Engineer: The target is a 3'-5' exoribonuclease Rv2179c-like domain-containing protein.

Target sequence: MKTHVMLDLETMGNGSNAAIVSIGAVVFNPSNGQLGAEFEEVINLNSAAYYSDIDAPTVTWWLSQGDEARAIFLKETPKSSLKDALLEFNQWLADLGESKDICLWGNGAGFDNVILMNSFKATRIRPNFIHWNDLDVRTIVRMGRDILGINPKETLVREGVHHSALDDAKFQAKYVSEIWGKFYMVTCYDADTQAVLEAEVTE

Starting minibinder sequence: SKFLNEAWDTLIRLKMEVQEMVSAFKKGEPVDLERVKEIKKILEEMLADPKIKNKFLRSGLSRLLLVAKKFIIMVKRRQ

The two are predicted to dock like this:
């Protein structure tokens, strides 16, 4: 059985080796939208910048954000080193199950998942997830629009702080589940009802 | 669109209701045949609505309609 985890990163860069400043993650059931265990860690920028890149356009973007989004940079905000945050994330994943059974979602996976994997590589910590199980929010959103004609990303009410890693992960899990759930509900009947569909009956 | 979202929600709600009635039927519990007939009629009306063009939604409606039709026969035979 696969455990679905929605990942969201806040970064100080826009490339594959961007410095991570926050990790947010939430367990979810895409078939019914139920949220489970949560993870959130704020990372000291100096510790991340030792291994990773800071990009000027991203810095200027952060300067344009509101106080709530930028709170992760305040001195009084508790922070971990990059290494400690990655070890904590690994332990959080290990408590969920074996690495082969984790499906880690990114938005897109070519951003969040790649940046995270590169931080694991740079710090020489073996991640507790397997990259070929990664899933992409952008793909499921495209399927929702093109196949089902829905876009819950634009219709659901956002809760929490926009650009908070955990709150963004929770929002992404919710709107992914609206799409996945419709595919699931349309294609999957329970066993008794499937038997009715398959039955040969005539009046 | 809001219309299409409502159509999806209706299909899902009716599917869940039919599954509950089929479960009751299998347990030998009473089944409201008139409600099943009403669900069949709702599905037929949705499939006849020219605003419902999405092929995947129409496939879901058609499959549930087939279930409802077969289930009506099965319920009638027990009565």
């Amino acid at each position: 059985m696969k455990t679905h985890v929605m990942l969201d990163l806040e970064t100080m860069g826009n490339g594959s080796n961007a410095a991570i400043v926050s990790i947010g993650a939430v367990v979810f059931n895409p078939s019914n939208g139920q949220l489970g265990a949560e993870f959130e860690e704020v990372i000291n920028l100096n510790s991340a910048a030792y291994y990773s890149d800071i990009d000027a356009p991203t810095v200027t973007w952060w300067l344009s954000q509101g106080d709530e989004a930028r709170a992760i940079f305040l001195k009084e905000t508790p922070k971990s080193s990059l290494k400690d945050a990655l070890l904590e994330f690994n332990q959080w994943l290990a408590d969920l199950g074996e690495s082969k059974d984790i499906c880690l979602w990114g938005n897109g996976a070519g951003f969040d998942n790649v940046i995270l994997m590169n931080s694991f590589k740079a710090t020489r910590i073996r991640p507790n997830f397997i990259h070929w199980n990664d899933l992409d929010v952008r793909t499921i959103v495209r399927m929702g629009r093109d196949i089902l004609g829905i876009n819950p990303k634009e219709t659901l009410v956002r809760e929490g702080v926009h650009h908070s890693a955990l709150d963004d992960a929770k929002f992404q899990a919710k709107y992914v589940s609206e799409i996945w759930g419709k595919f699931y509900m349309v294609t999957c009947y329970d066993a008794d009802t499937q038997a009715v569909l398959e039955a040969e009956v005539t009046e | 669109s809001k219309f299409l979202n409502e159509a999806w929600d209706t299909l899902i709600r009716l599917k869940m209701e039919v599954q509950e009635m089929v479960s009751a039927f299998k347990k030998g519990e009473p089944v409201d045949l008139e409600r099943v007939k009403e669900i069949k009629k709702i599905l037929e009306e949705m499939l006849a609505d020219p605003k419902i063009k999405n092929k995947f939604l129409r496939s879901g409606l058609s499959r549930l309609l087939l279930v409802a039709k077969k289930f009506i026969i099965m319920v009638k035979r027990r009565q």

Analyst: All structures and outcomes here are computed predictions, with no experiment behind them.

Engineer: Binder G60 grazes target V186 and Y189, while binder K70 rests on target V196 and hydrogen-bonds to the L197 and A199 backbones. Is G60F with K70I a downgrade from the start?

Analyst: No, it is predicted to be a lateral move, so the start remains the incumbent. F60 meets target V186 and T187, and I70 meets V196, L197 and V201. The added nonpolar contact may offset the lost hydrogen bonds.

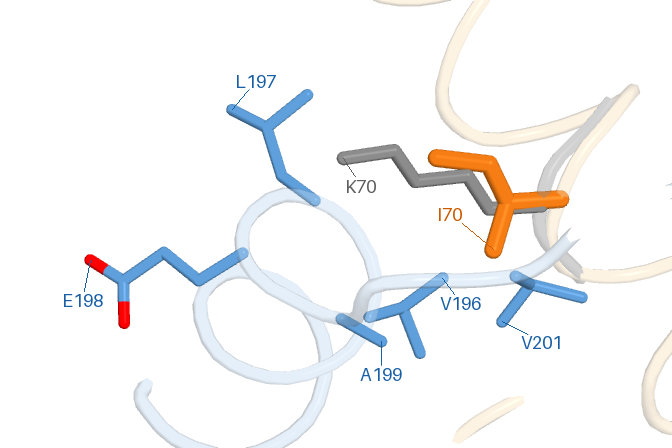
Binder K70I beside target V196, L197, A199 and V201, with the old side chain gray, the new one orange and target residues blue. Only one of the repeated predictions is pictured each time, with dashes for its possible hydrogen bonds; the description keeps to bonds found in a majority of the models.

Engineer: Binder S23 skims target D192, and binder K26 leans on it. Is S23T with K26I better, worse or a tie?

Analyst: A predicted tie, so the incumbent stays. T23 hydrogen-bonds to target D192 and I26 keeps contact, suggesting that this aspartate needs no positive partner at binder position 26.

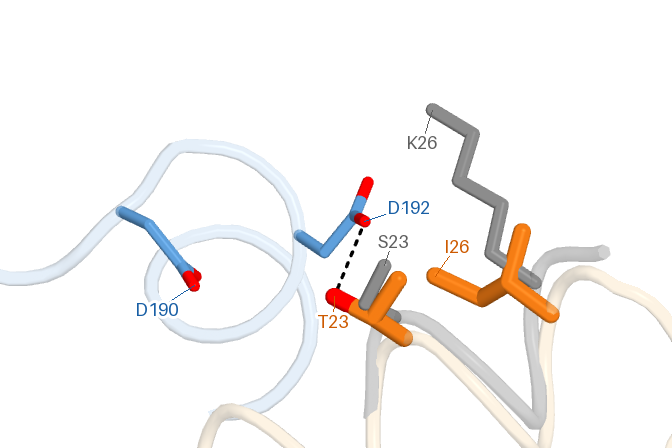
Binder S23T and K26I near target D190 and D192.

Engineer: In a binder loop, N54 touches target L148 and hydrogen-bonds to the I147 backbone. Binder F71 hardly reaches target V196. Does binding survive N54V with F71L intact?

Analyst: Yes, and it is predicted to improve, making this variant the incumbent. V54 loses the bond but stays against target L148, and L71 remains peripheral. Valine may suit that nonpolar neighbour, though neither edit is tested alone.

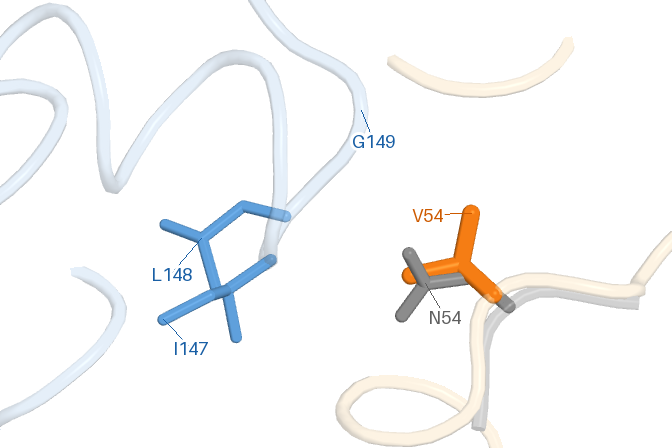
Binder N54V near target I147, L148 and G149.

Engineer: In the binder's first helix, K15 hydrogen-bonds to the target backbone at M185 and C188, and Q19 does so at D190. How would you characterise K15R with Q19Y?

Analyst: Neutral: predicted binding is about the same, and neither edit is kept. R15 and Y19 make the same backbone bonds, which probably explains why these larger side chains are tolerated.

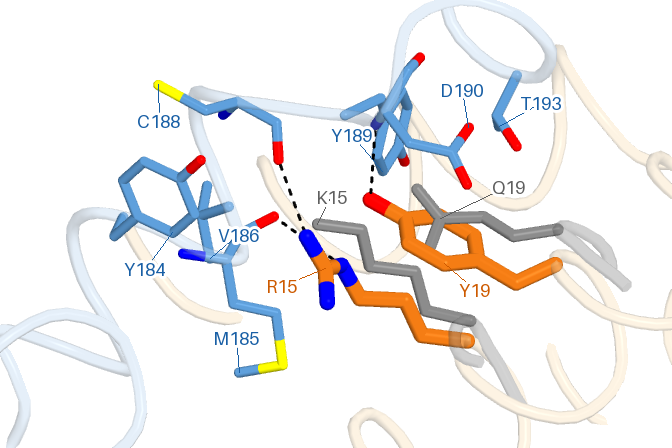
Binder K15R and Q19Y with target M185, C188, Y189 and D190.

Engineer: Binder W8 hydrogen-bonds to the target's L148 backbone, and binder F56 covers target I147, L148, F183, V186 and T187. W8F with F56R: good idea or bad?

Analyst: Bad idea; predicted binding drops sharply. F8 keeps its neighbours but cannot form that bond, and R56 retains only target L148 and V186. Putting a charge on this greasy patch is probably costly, although either edit could contribute.

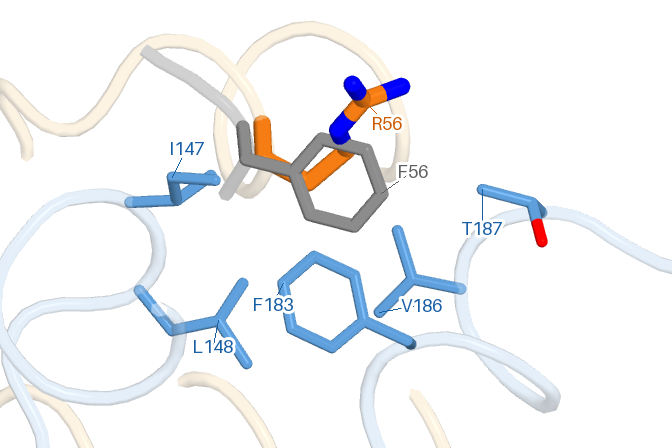
Binder F56R with target I147, L148, F183, V186 and T187.

Engineer: In the binder's third helix, L64 contacts target Y189, including through a backbone hydrogen bond, and M74 touches target V196. Should L64Y with M74F count as a downgrade?

Analyst: Yes, a predicted downgrade. Y64 touches target Y189 and T193 without the bond, and F74 moves to A199 and V201. Binder Q19 also loses its bond to target D190, perhaps because the added bulk crowds that region.

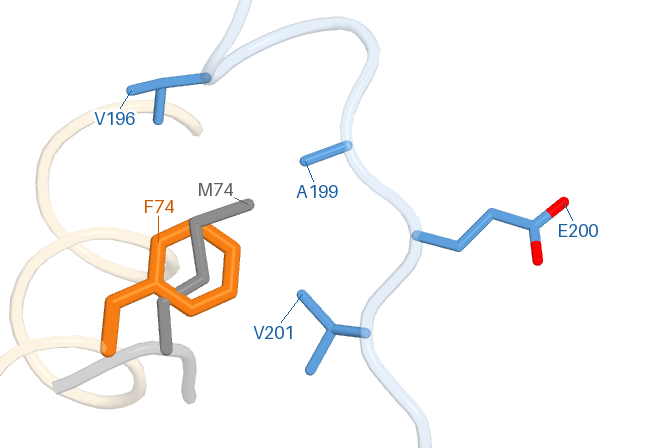
Binder M74F near target V196, A199 and V201.

Engineer: Binder I12 lies against target K182 and M185, and binder I73 against target V201 and E203. Tag I12L with I73E as better, worse or tie.

Analyst: Tie, by prediction, and the incumbent stands. L12 keeps target M185, while E73 has no lasting target contact. That suggests position 73 contributes little.

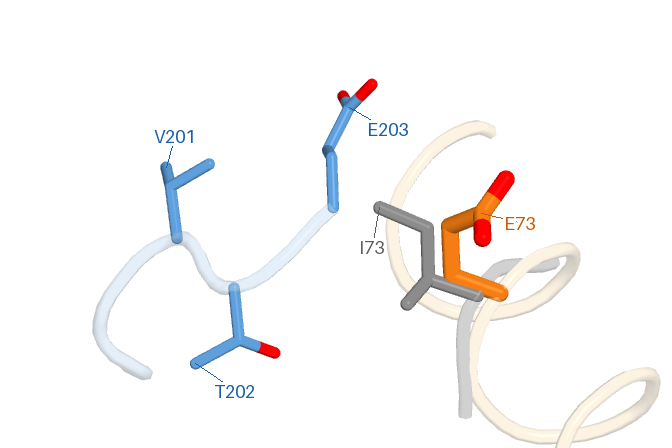
Binder I73E near target V201, T202 and E203.

Engineer: Binder S1 just brushes target G149, and binder V54 sits on target L148. Does binding come through S1Y with V54F intact?

Analyst: No, it is predicted to weaken. Y1 reaches target G149 through N151, and F54 spreads across D146 through G149. The contacts grow, so they don't explain the decline.

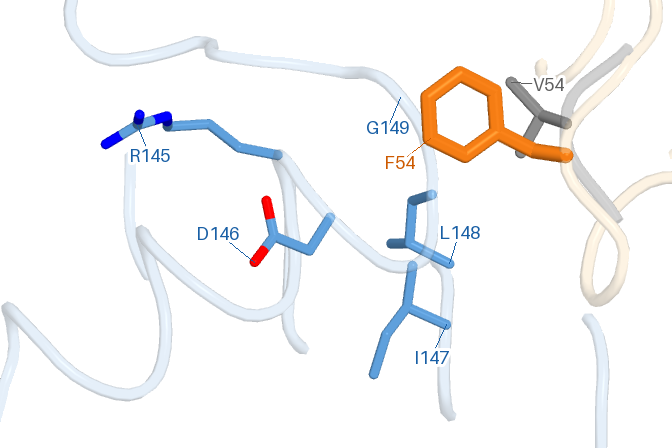
Binder V54F beside target R145 through G149.

Engineer: Binder Q19 touches target Y189, D190 and T193, and binder M74 rests on target V196. What is the effect of Q19Y with M74S?

Analyst: Unfavourable: modelled binding suffers. The binder shifts on the target, Y19 lacks the bond to target D190, and S74 makes little contact. Since Q19Y is tolerated alongside K15R, suspicion falls on the small polar serine or on the combination.

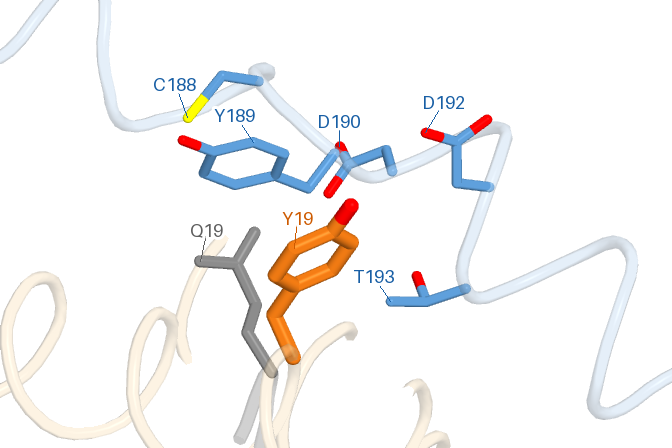
Binder Q19Y with target Y189, D190 and T193.

Engineer: Binder R63 has only glancing contact with target V186, T187, Y189, Q194 and L197, while binder I73 meets target V201 and E203. Is R63Y with I73R a good idea?

Analyst: A bad one; predicted affinity falls steeply. Y63 settles on target T193 and L197 and hydrogen-bonds to Q194, while R73 finds no steady partner. Binder K15 loses packing against target M185 and Y189, and binder Q19 loses its D190 bond. The tyrosine's gains may come at the first helix's expense.

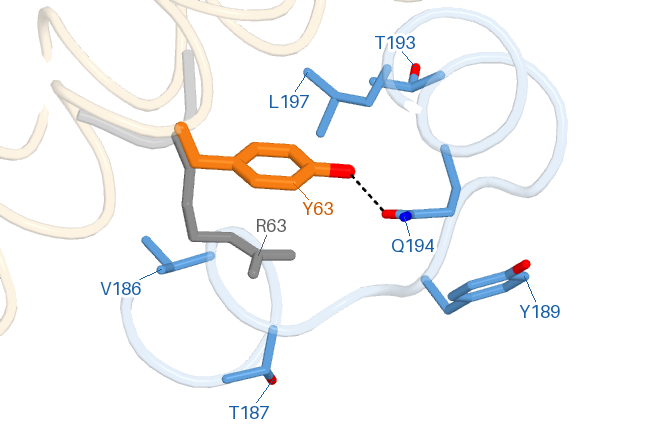
Binder R63Y among target Y189, T193, Q194 and L197.

Engineer: Binder K15 bonds to the target's M185 and C188 backbones, and binder M74 contacts target V196. Is K15R with M74I a step down from the incumbent?

Analyst: No, essentially a sideways step in the predictions, and it is not kept. R15 again preserves the bonds, while I74 touches target V201 instead. One nonpolar contact plausibly replaces another.

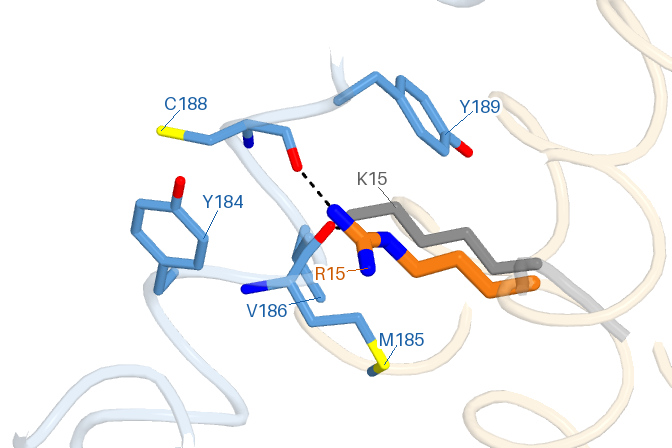
Binder K15R with target M185, C188 and Y189.

Engineer: Binder Q19 bonds to the target's D190 backbone, and binder V22 touches target D192, T193 and V196. Better, worse or tie for Q19N with V22M?

Analyst: Worse, by a wide predicted margin. N19 scarcely reaches the target, and M22 loses target T193. Asparagine is one carbon shorter than glutamine and probably cannot span the gap to the backbone, though methionine may add to the damage.

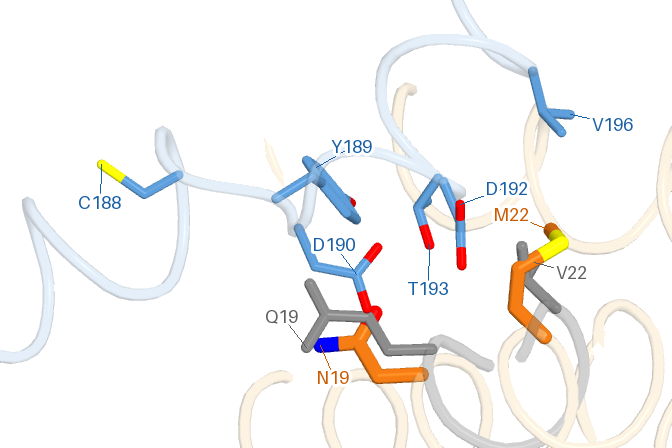
Binder Q19N and V22M near target D190, D192, T193 and V196.

Engineer: Does binding survive Q19N with I73W, which replace the binder residues touching target D190 and the V201 and E203 pair, respectively?

Analyst: Not intact; computed binding weakens. N19 hydrogen-bonds to target T193 instead of D190, W73 keeps only target V201, and binder L64 and R77 lose hydrogen bonds. The short amide again looks a poor substitute, though it is not isolated.

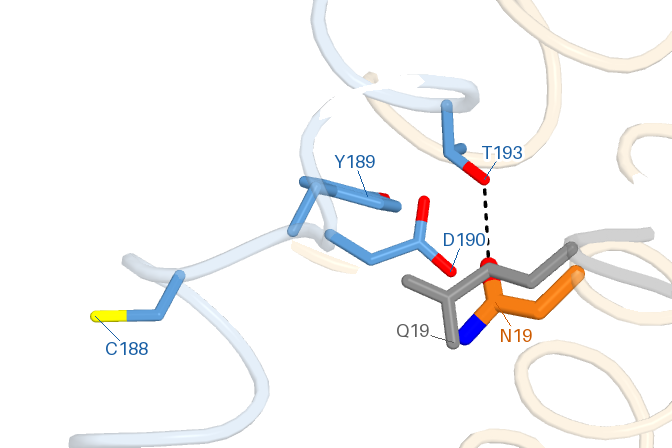
Binder Q19N with target Y189, D190 and T193.

Engineer: Binder V54 contacts target L148, and binder I73 contacts target V201 and E203. Characterise V54Y with I73Y.

Analyst: Unfavourable: binding is expected to suffer. Y54 spans target I147 through G149, and Y73 gains a bond to the target's T202 backbone as binder R77 loses its own. Both variants with a ring at position 54 decline, hinting that this loop prefers something compact.

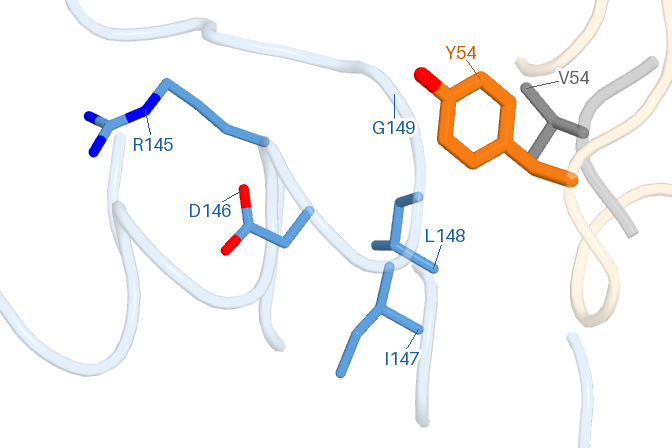
Binder V54Y beside target I147, L148 and G149.

Engineer: Binder L64 touches target Y189 and shares a backbone hydrogen bond with it, while binder R77 bonds to the target's T202 backbone. L64I with R77Q: good or bad?

Analyst: Good idea; predicted affinity rises, and both edits join the incumbent. I64 stays against target Y189 without the bond, and Q77 keeps the T202 bond, which apparently needs no charge. The contacts leave the gain unexplained.

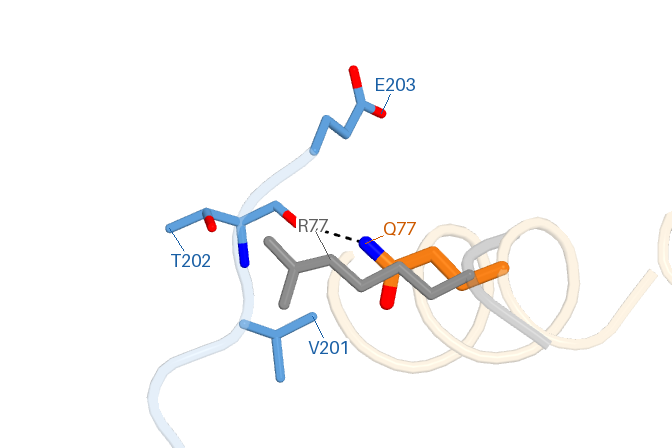
Binder R77Q near target V201, T202 and E203.

Engineer: Binder W8 nestles among target L148, K182 and V186, bonding to the L148 backbone, and binder K26 touches target D192. Is W8Y with K26A a downgrade?

Analyst: No, a predicted upgrade, and it becomes the incumbent. Y8 keeps those contacts and adds target I150, while A26 nearly lets go of D192. Tyrosine's hydroxyl can donate the bond that phenylalanine cannot, which may be why it fits, but the alanine could share the credit.

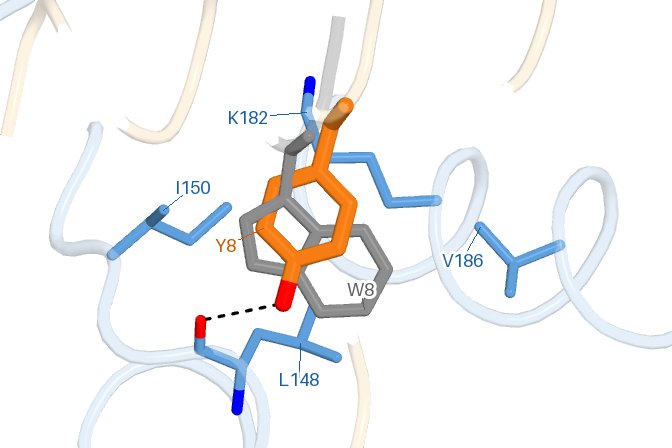
Binder W8Y among target L148, I150, K182 and V186.

Engineer: Binder F56 covers the patch around target L148 and F183, and binder V67 touches target T193 and L197. Which tag fits F56W with V67S: better, worse or tie?

Analyst: Far worse, as predicted. W56 keeps the same partners, while S67 hydrogen-bonds to target Y189 and leaves T193. Binder K70 also loses hold of target V196. A polar residue may sit badly at position 67, or tryptophan may be too bulky.

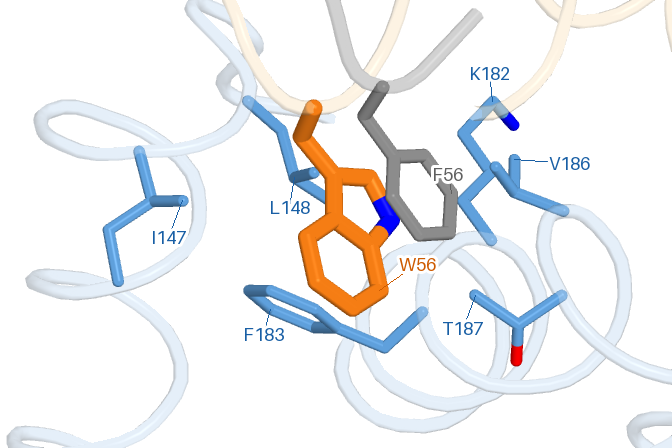
Binder F56W with target I147, L148, F183, V186 and T187.

Engineer: Which design is best overall?

Analyst: The incumbent carrying W8Y, K26A, N54V, L64I, F71L and R77Q. It is predicted to bind far better than the start, with a confidently modelled interface.

Its sequence: SKFLNEAYDTLIRLKMEVQEMVSAFAKGEPVDLERVKEIKKILEEMLADPKIKVKFLRSGLSRILLVAKKLIIMVKQRQ

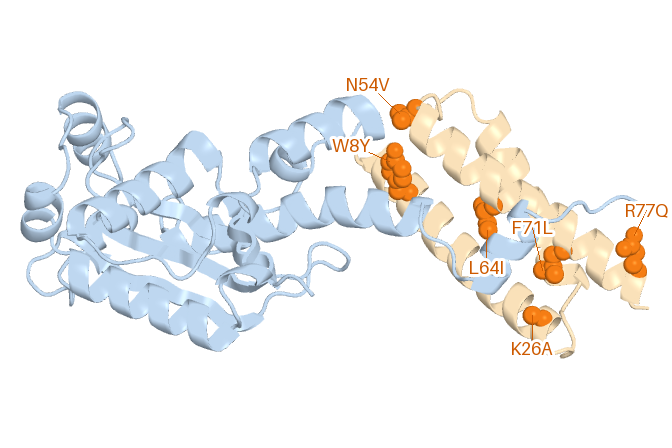
The final complex, with the target pale blue, the binder pale orange and side chains that differ from the start as orange spheres.

Engineer: What does this target want from a binder?

Analyst: The predictions favour hydrogen bonds from the binder's first helix to the target backbone. That means an aromatic donor at position 8 for target L148, lysine or arginine at 15 for M185 and C188, and glutamine's reach at 19 for D190. Every variant that loses the D190 bond fares worse.

They also favour moderately sized nonpolar binder residues: valine at 54 and phenylalanine at 56 around target L148, isoleucine at 64 against Y189, valine at 67 against L197, and methionine or isoleucine at 74 near V196 and V201. Binder positions 26 and 77 appear to need no charge.

Because the edits come in pairs, each preference is an inference. The predictions discourage shortening binder position 19, charge at 56, serine at 67 or 74, and aromatic rings at 54, 63 or 64, even where those add contacts.